User: An arginine on an exposed loop stands out at this site on the target, an FtsK gamma domain-containing protein from Flavobacterium. The target sequence is: MKIKEIVVNATLETTIGTVNNEDLINLILSLKGKDSIRGSRLQVEFKKGYHWAFKVLDCLERNSIISAPDKYGDRKILVDDAFFDYDFLIIPVLN

The starting minibinder is: SLLEKAKRLKDFLKKIGNPSEEHISLVQDLEELEEKIKEGSSSSSEEFAEILILTQNFVDEADDLNPEHRKELRRVLREVQ

Predicted complex (target, then binder):
Amino acid sequence: MKIKEIVVNATLETTIGTVNNEDLINLILSLKGKDSIRGSRLQVEFKKGYHWAFKVLDCLERNSIISAPDKYGDRKILVDDAFFDYDFLIIPVLN
Amino acid sequence: SLLEKAKRLKDFLKKIGNPSEEHISLVQDLEELEEKIKEGSSSSSEEFAEILILTQNFVDEADDLNPEHRKELRRVLREVQ
């Protein structure tokens, strides 16, 4: 069994009780096969607002799943296909 | 026309020049949409509607958008709908 811990900030206002672990895991799995993402696409795909999207992007960046944004606002996906075969465990921490 | 509306919103966003990641992303979304409109993509109208919703989210939620730009962007959004 391969487990990957995903650390999330439990005190983020946009993540207070509104982002469940299943939604975050589904979002991570949706990155498979893509070269990059943009926060606007997350908002459309998940029907969520601006603050939610950018808190999620921050979470993914801090976990080295995606890059910082480039000059077009695009973030590269930094993980390979094998990453998506892990079982993900969400670890809330206080920052 | 759809192209004129997309260009008006894009040109206005570029004029205000907000440095945030979402603002940059909206401009890029509109650049890509204009190309799809020119190519005759059948999904262009739906994609513009999505960008309008995203721009409204930005106007309503962005902390670093000054009040005058917020007011003017709301006006432009009404005009292009």

How do they meet?

Advisor: That arginine, target Arg38, pairs with binder Asp29 and Glu32 on helix 2, while binder helix 3 lies against target Gln43, Val44 and Tyr50. All structures and outcomes here are computed predictions of the interface, not measurements. Each design makes substitutions in the parent, the best binder so far.

User: What do E21D and E50P do?

Advisor: Predicted binding is greatly reduced, with no reliable placement on the target. Binder Glu21, on helix 2, paired with target Arg75, and Glu50, on helix 3, with target Arg41. Aspartate may fall short, and proline may disrupt the helix.

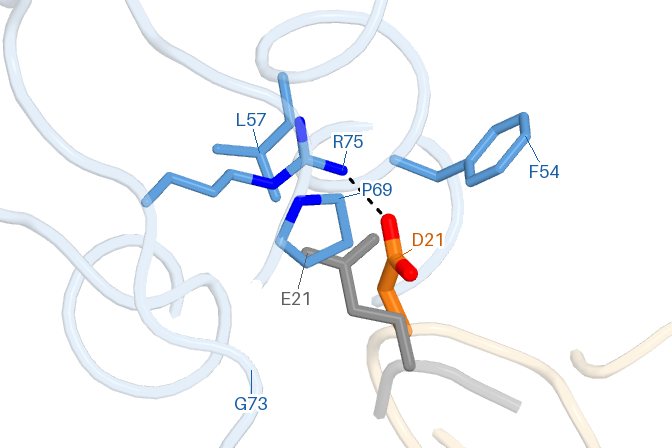
E21D near target Phe54, Pro69 and Arg75, with the old side chain gray, the new orange and target residues blue. Each close-up shows one of several predicted models, with close polar atoms joined by dashes; some don't hold up in repeat predictions, and the text doesn't count them.

User: And S25N with F58H?

Advisor: This ranks better and becomes the parent. On helix 2, Ser25 only rested against target Arg38; the longer asparagine amide also hydrogen-bonds to the backbone of target Gly39, Ser40 and Gly73. On helix 3, His58 gives up the phenylalanine's packing against target Tyr50, so Asn25 is the likelier contributor.

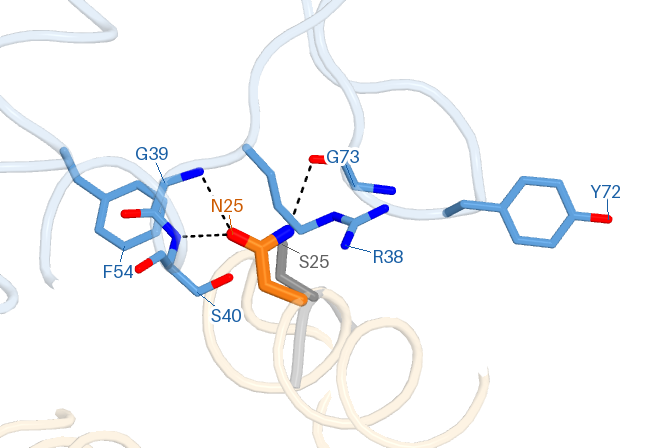
S25N beside target Arg38, Gly39, Ser40 and Gly73.

User: What about E21M, L54F and E61F?

Advisor: A large predicted loss, and the binding position becomes uncertain. Methionine cannot pair with target Arg75. On helix 3, phenylalanine may crowd Leu54's place against target Ser40, Gln43 and Val44, and at 61 it lacks glutamate's capacity to hydrogen-bond with target His51.

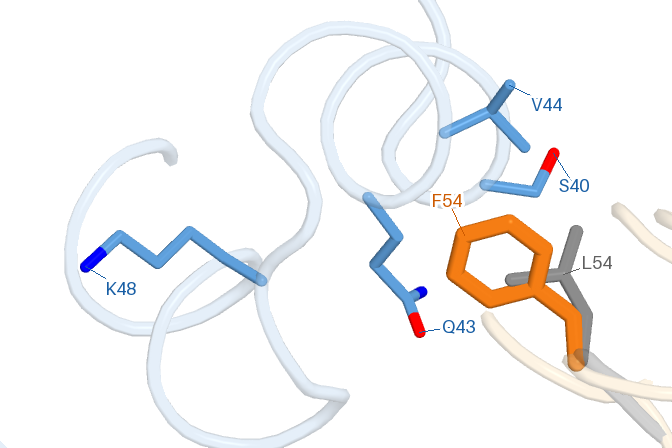
L54F overlaid on the parent's pose, near target Ser40, Gln43 and Val44.

User: How do N25D and I51L fare?

Advisor: Computed binding goes down sharply. Asp25 keeps the backbone bonds to target Gly39 and Ser40 but loses Gly73, plausibly because it lacks asparagine's hydrogen-bond donor. Binder Glu21 and Glu22 also leave target Phe54. Position 51, on helix 3, makes no lasting target contact either way.

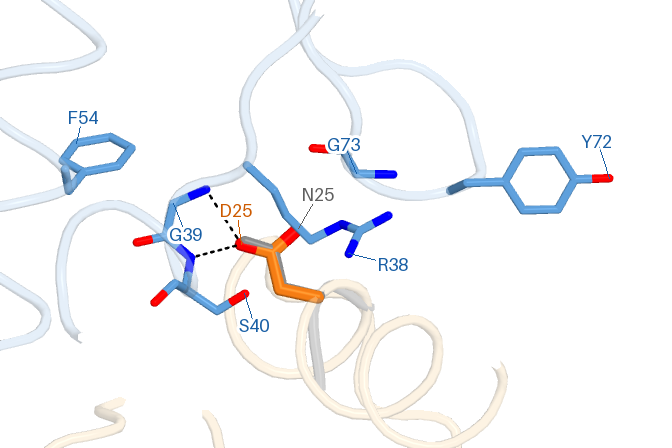
N25D beside target Gly39, Ser40 and Gly73.

User: What comes of E22A, K36A and A62S?

Advisor: The design ranks far worse and has no dependable pose. Alanine removes Glu22's hydrogen bond from helix 2 to target Gln43. Neither Lys36, on the same helix, nor Ala62, in a loop, steadily touched the target, so the cause is unclear.

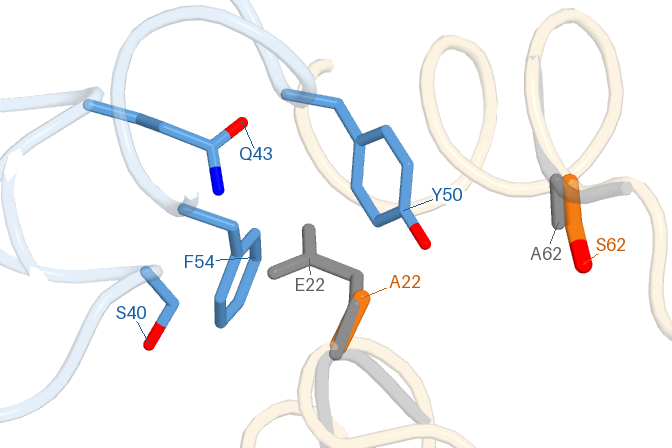
E22A and A62S overlaid on the parent's pose, near target Gln43, Tyr50 and Phe54.

User: And I24V with E61D?

Advisor: Predicted binding is essentially unchanged, and the parent stays. Valine on helix 2 packs against target Tyr72 as isoleucine did. The shorter Asp61 only grazes target Tyr50 and His51, suggesting that glutamate's hydrogen bond there is dispensable.

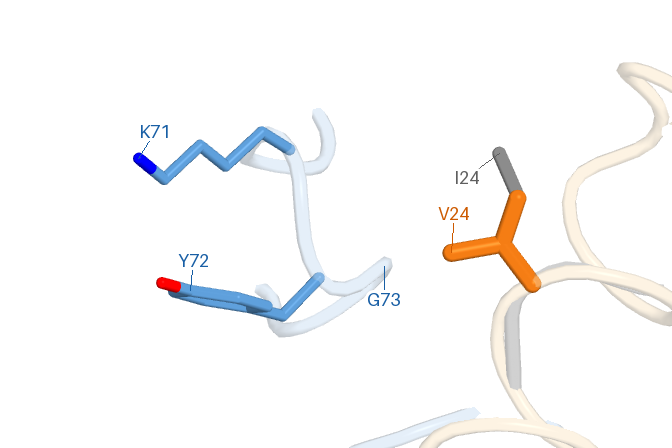
I24V beside target Tyr72.

User: What about E22A, I24A and V27M?

Advisor: A predicted gain, and all are carried forward. Ala22 loses the bond to target Gln43 but still packs against Tyr50 and Phe54, and Ala24 still meets Tyr72, so a methyl group seems enough for these rings. Binder Asn57 now bonds to Gln43, and Ala62 reaches Tyr50. Met27, on helix 2, stays off the target. Evidently E22A alone need not cause a loss.

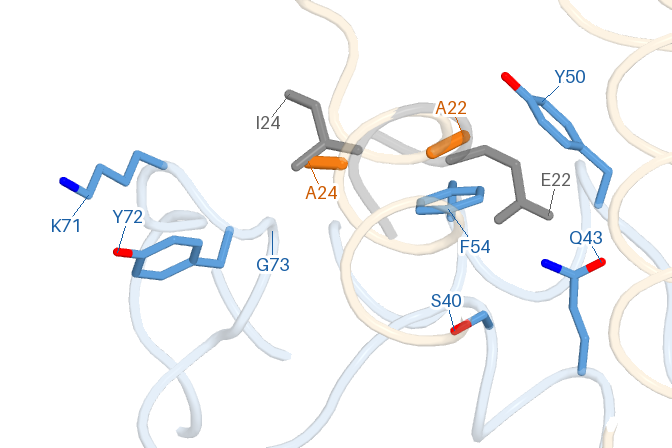
E22A and I24A near target Tyr50, Phe54 and Tyr72.

User: How about N25S, A62S and K71R?

Advisor: Predicted binding is reduced. Serine at 25 keeps its contact with target Arg38 but loses the backbone bonds, a likely cost. The more polar Ser62 hardly reaches target Tyr50, although binder Asn57 and His58 gain contact with that ring. Binder position 71, on helix 4, stays clear.

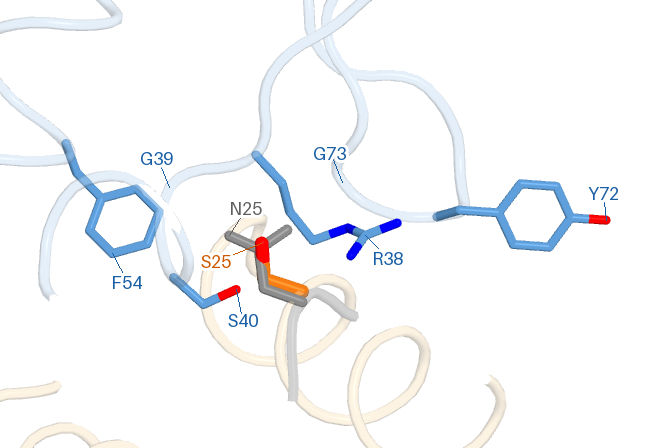
N25S near target Arg38, Gly39, Ser40 and Gly73.

User: What do L33D and H58D do?

Advisor: They are computed to be strongly unfavorable. Where His58 only brushed target Tyr50, aspartate bonds to its backbone and packs against it and Gly49. But the binder shifts, losing the links from Asn57 to target Gln43 and Ala62 to Tyr50. Asp33, off the interface on helix 2, may disturb the binder's own packing.

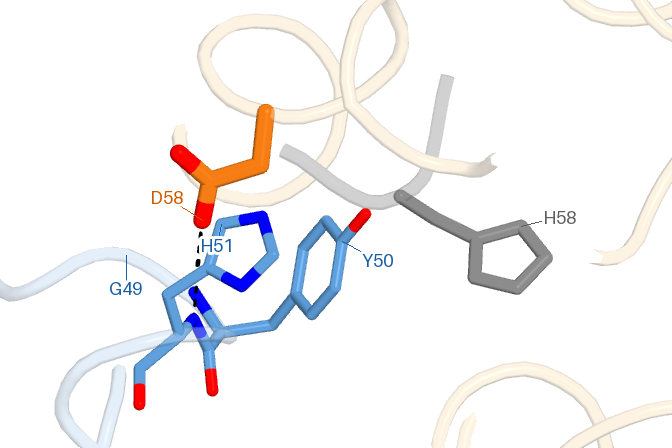
H58D near target Gly49 and Tyr50, with the old binder overlaid on the new pose.

User: And E21V, N25I and D29N?

Advisor: Computed binding falls steeply, with no trustworthy arrangement. Val21 cannot pair with target Arg75, Ile25 has no amide for the target backbone, and Asn29 lacks the charge that attracted target Arg38. Any of these could be responsible.

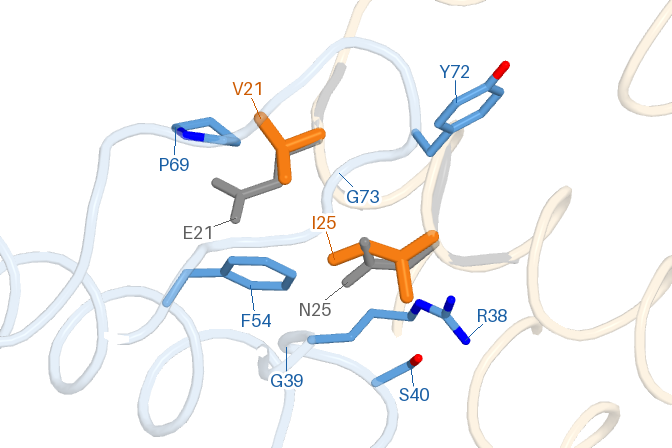
N25I and E21V overlaid on the parent's pose, near target Gly39, Phe54 and Gly73.

User: What about H23I and T55I?

Advisor: Predicted binding is improved, giving a new parent. Neither position, on helices 2 and 3 respectively, steadily touches the target before or after. Elsewhere, binder Asn25 gains a backbone bond to target Tyr72, Asn57 bonds to Tyr50's backbone and Glu21 meets Gly73, while Glu61 leaves Tyr50. The isoleucines may help indirectly by adjusting how the helices pack.

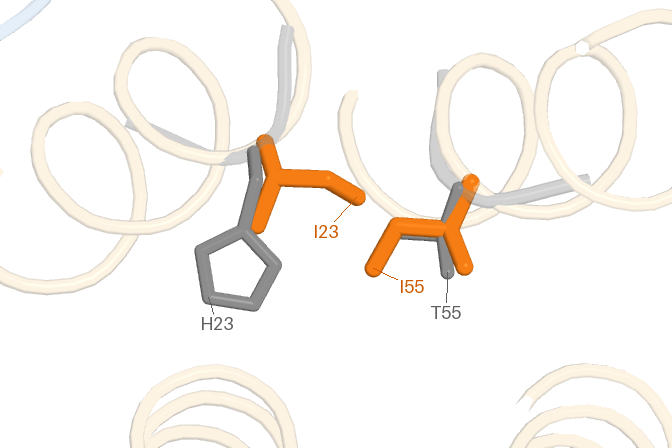
H23I and T55I, with no target residue near enough to draw.

User: How do A22I and E61T fare?

Advisor: This ranks much worse, and its placement is doubtful. Branched isoleucine may fit poorly where Ala22 met target Tyr50 and Phe54, and threonine, a weaker helix former than glutamate, may unsettle the contact with target His51.

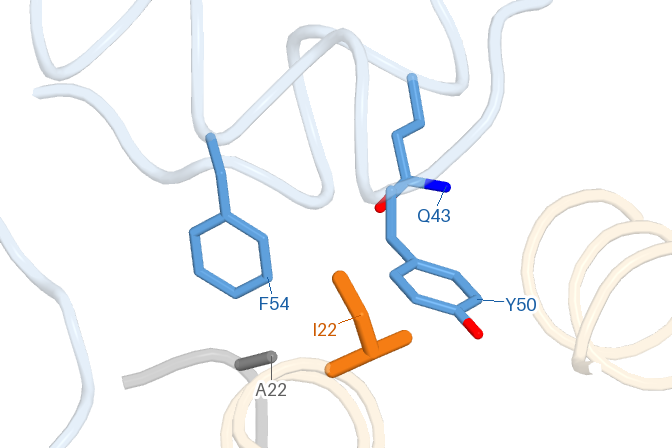
A22I near target Tyr50 and Phe54.

User: And A22V with E50F?

Advisor: The predicted loss is large. Val22 still meets target Tyr50 and Phe54, and the new phenylalanine meets Val44 as glutamate did. Yet binder Glu21, Glu61 and Ala62 each lose an interaction, perhaps because the added bulk alters the fit.

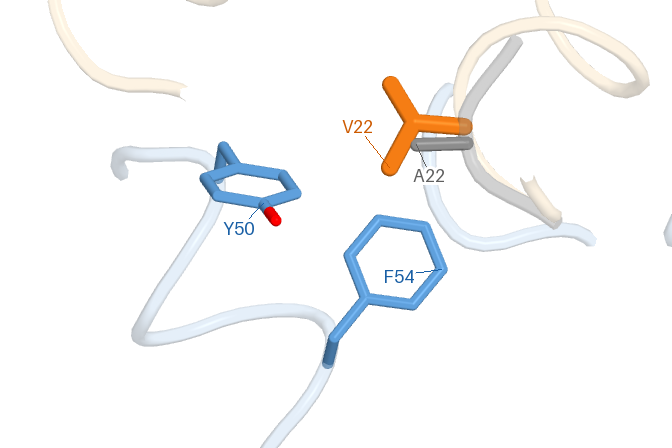
A22V against target Tyr50 and Phe54.

User: What comes of A22R, E61K and A62R?

Advisor: Computed binding goes far down, with no settled pose. Long, positive side chains replace the alanines against target Tyr50 and the glutamate at His51. Crowding is plausible, as is repulsion from this arginine-rich site.

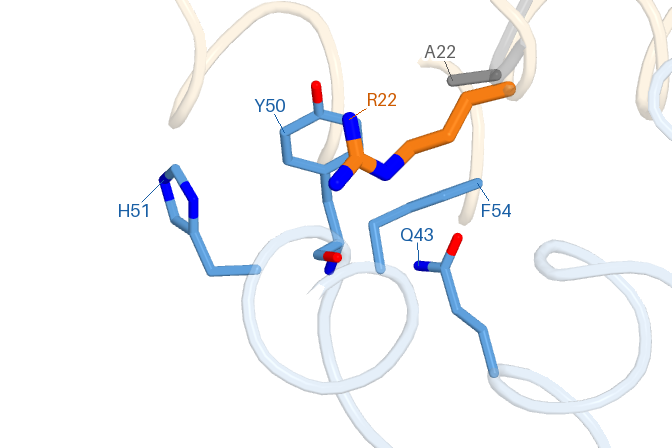
A22R overlaid on the parent's pose, near target Tyr50 and Phe54.

User: What about E32D and L54F?

Advisor: Predicted binding is heavily reduced. Asp32 keeps the salt bridge to target Arg38. The phenylalanine retains Gln43 and Val44 but loses leucine's contact with Ser40, and binder Asn57 releases Gln43. The ring seems the likelier problem, though it is not tested alone.

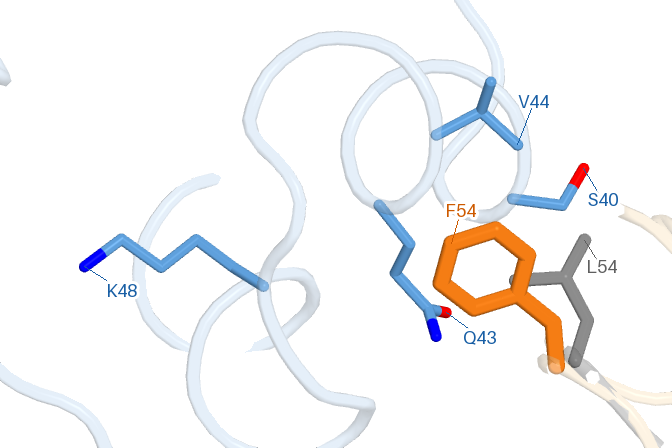
L54F near target Ser40, Gln43 and Val44.

User: And A24D, Q28V and N57Y?

Advisor: The design ranks far worse, without a credible pose. Asp24 puts charge where alanine met target Tyr72, and valine shortens Gln28, which lay against Arg38 and Tyr72. Tyrosine removes the Asn57 amide linking target Gln43 and Tyr50's backbone. Their separate effects are unknown.

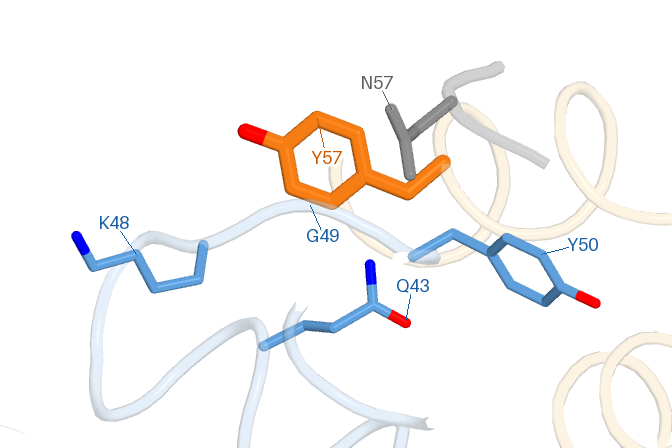
N57Y overlaid on the parent's pose, near target Gln43 and Tyr50.

User: How about E21A, E32Y and L54M?

Advisor: A large predicted loss, with the binder's position unresolved. The acids that paired with target Arg75 and Arg38 are gone, which could suffice, so this says little about methionine in leucine's place against target Val44.

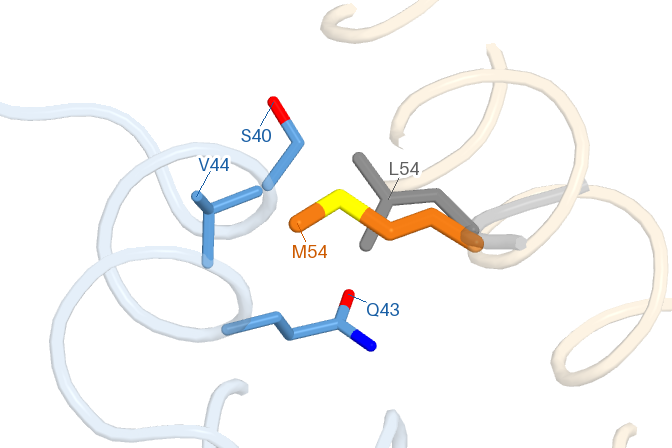
L54M overlaid on the parent's pose, near target Ser40, Gln43 and Val44.

User: What do E21R, E32Y and E50D do?

Advisor: They are computed to be very unfavorable, and no convincing complex emerges. Arg21 would face the like-charged target Arg75, Tyr32 cannot form a salt bridge with Arg38, and Asp50 shortens the side chain resting on Val44.

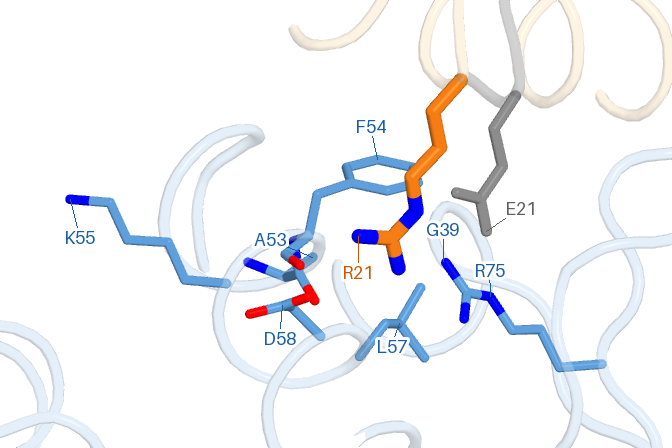
E21R overlaid on the parent's pose, near target Phe54 and Arg75.

User: Which design is best overall?

Advisor: The one carrying E22A, H23I, I24A, S25N, V27M, T55I and F58H. It ranks far better than the start and has a confidently predicted interface. Its sequence is: SLLEKAKRLKDFLKKIGNPSEAIANLMQDLEELEEKIKEGSSSSSEEFAEILILIQNHVDEADDLNPEHRKELRRVLREVQ

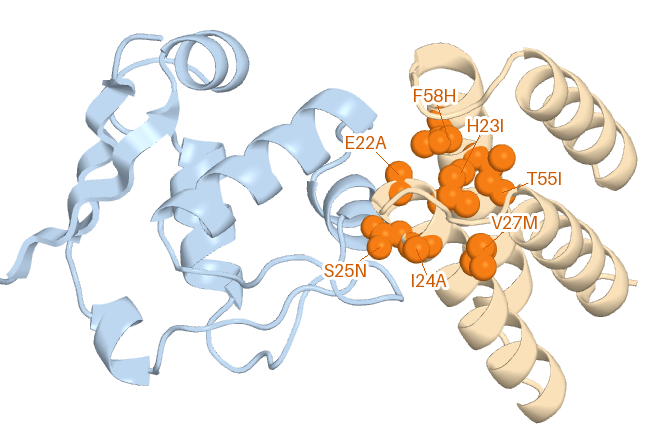
The final complex, with the target pale blue, the binder pale orange and side chains changed from the start as orange spheres.

User: What does this target want from a binder?

Advisor: The predictions favor acids facing its arginines: binder Glu21 for Arg75, and Asp29 and Glu32 for Arg38. They favor amides at binder 25, for the target backbone at Gly39, Ser40, Tyr72 and Gly73, and at 57, for Gln43 and Tyr50's backbone. Alanines at binder 22, 24 and 62 suffice against the aromatic rings, while Leu54 suits the surface around target Val44. Isoleucines at 23 and 55 appear to help from outside the interface.

The predictions argue against replacing Glu21 or Asn25, adding branched side chains at 22 or a ring at 54, and bringing positive charge to the site. Since the substitutions always come in groups, these single-position preferences remain inferences.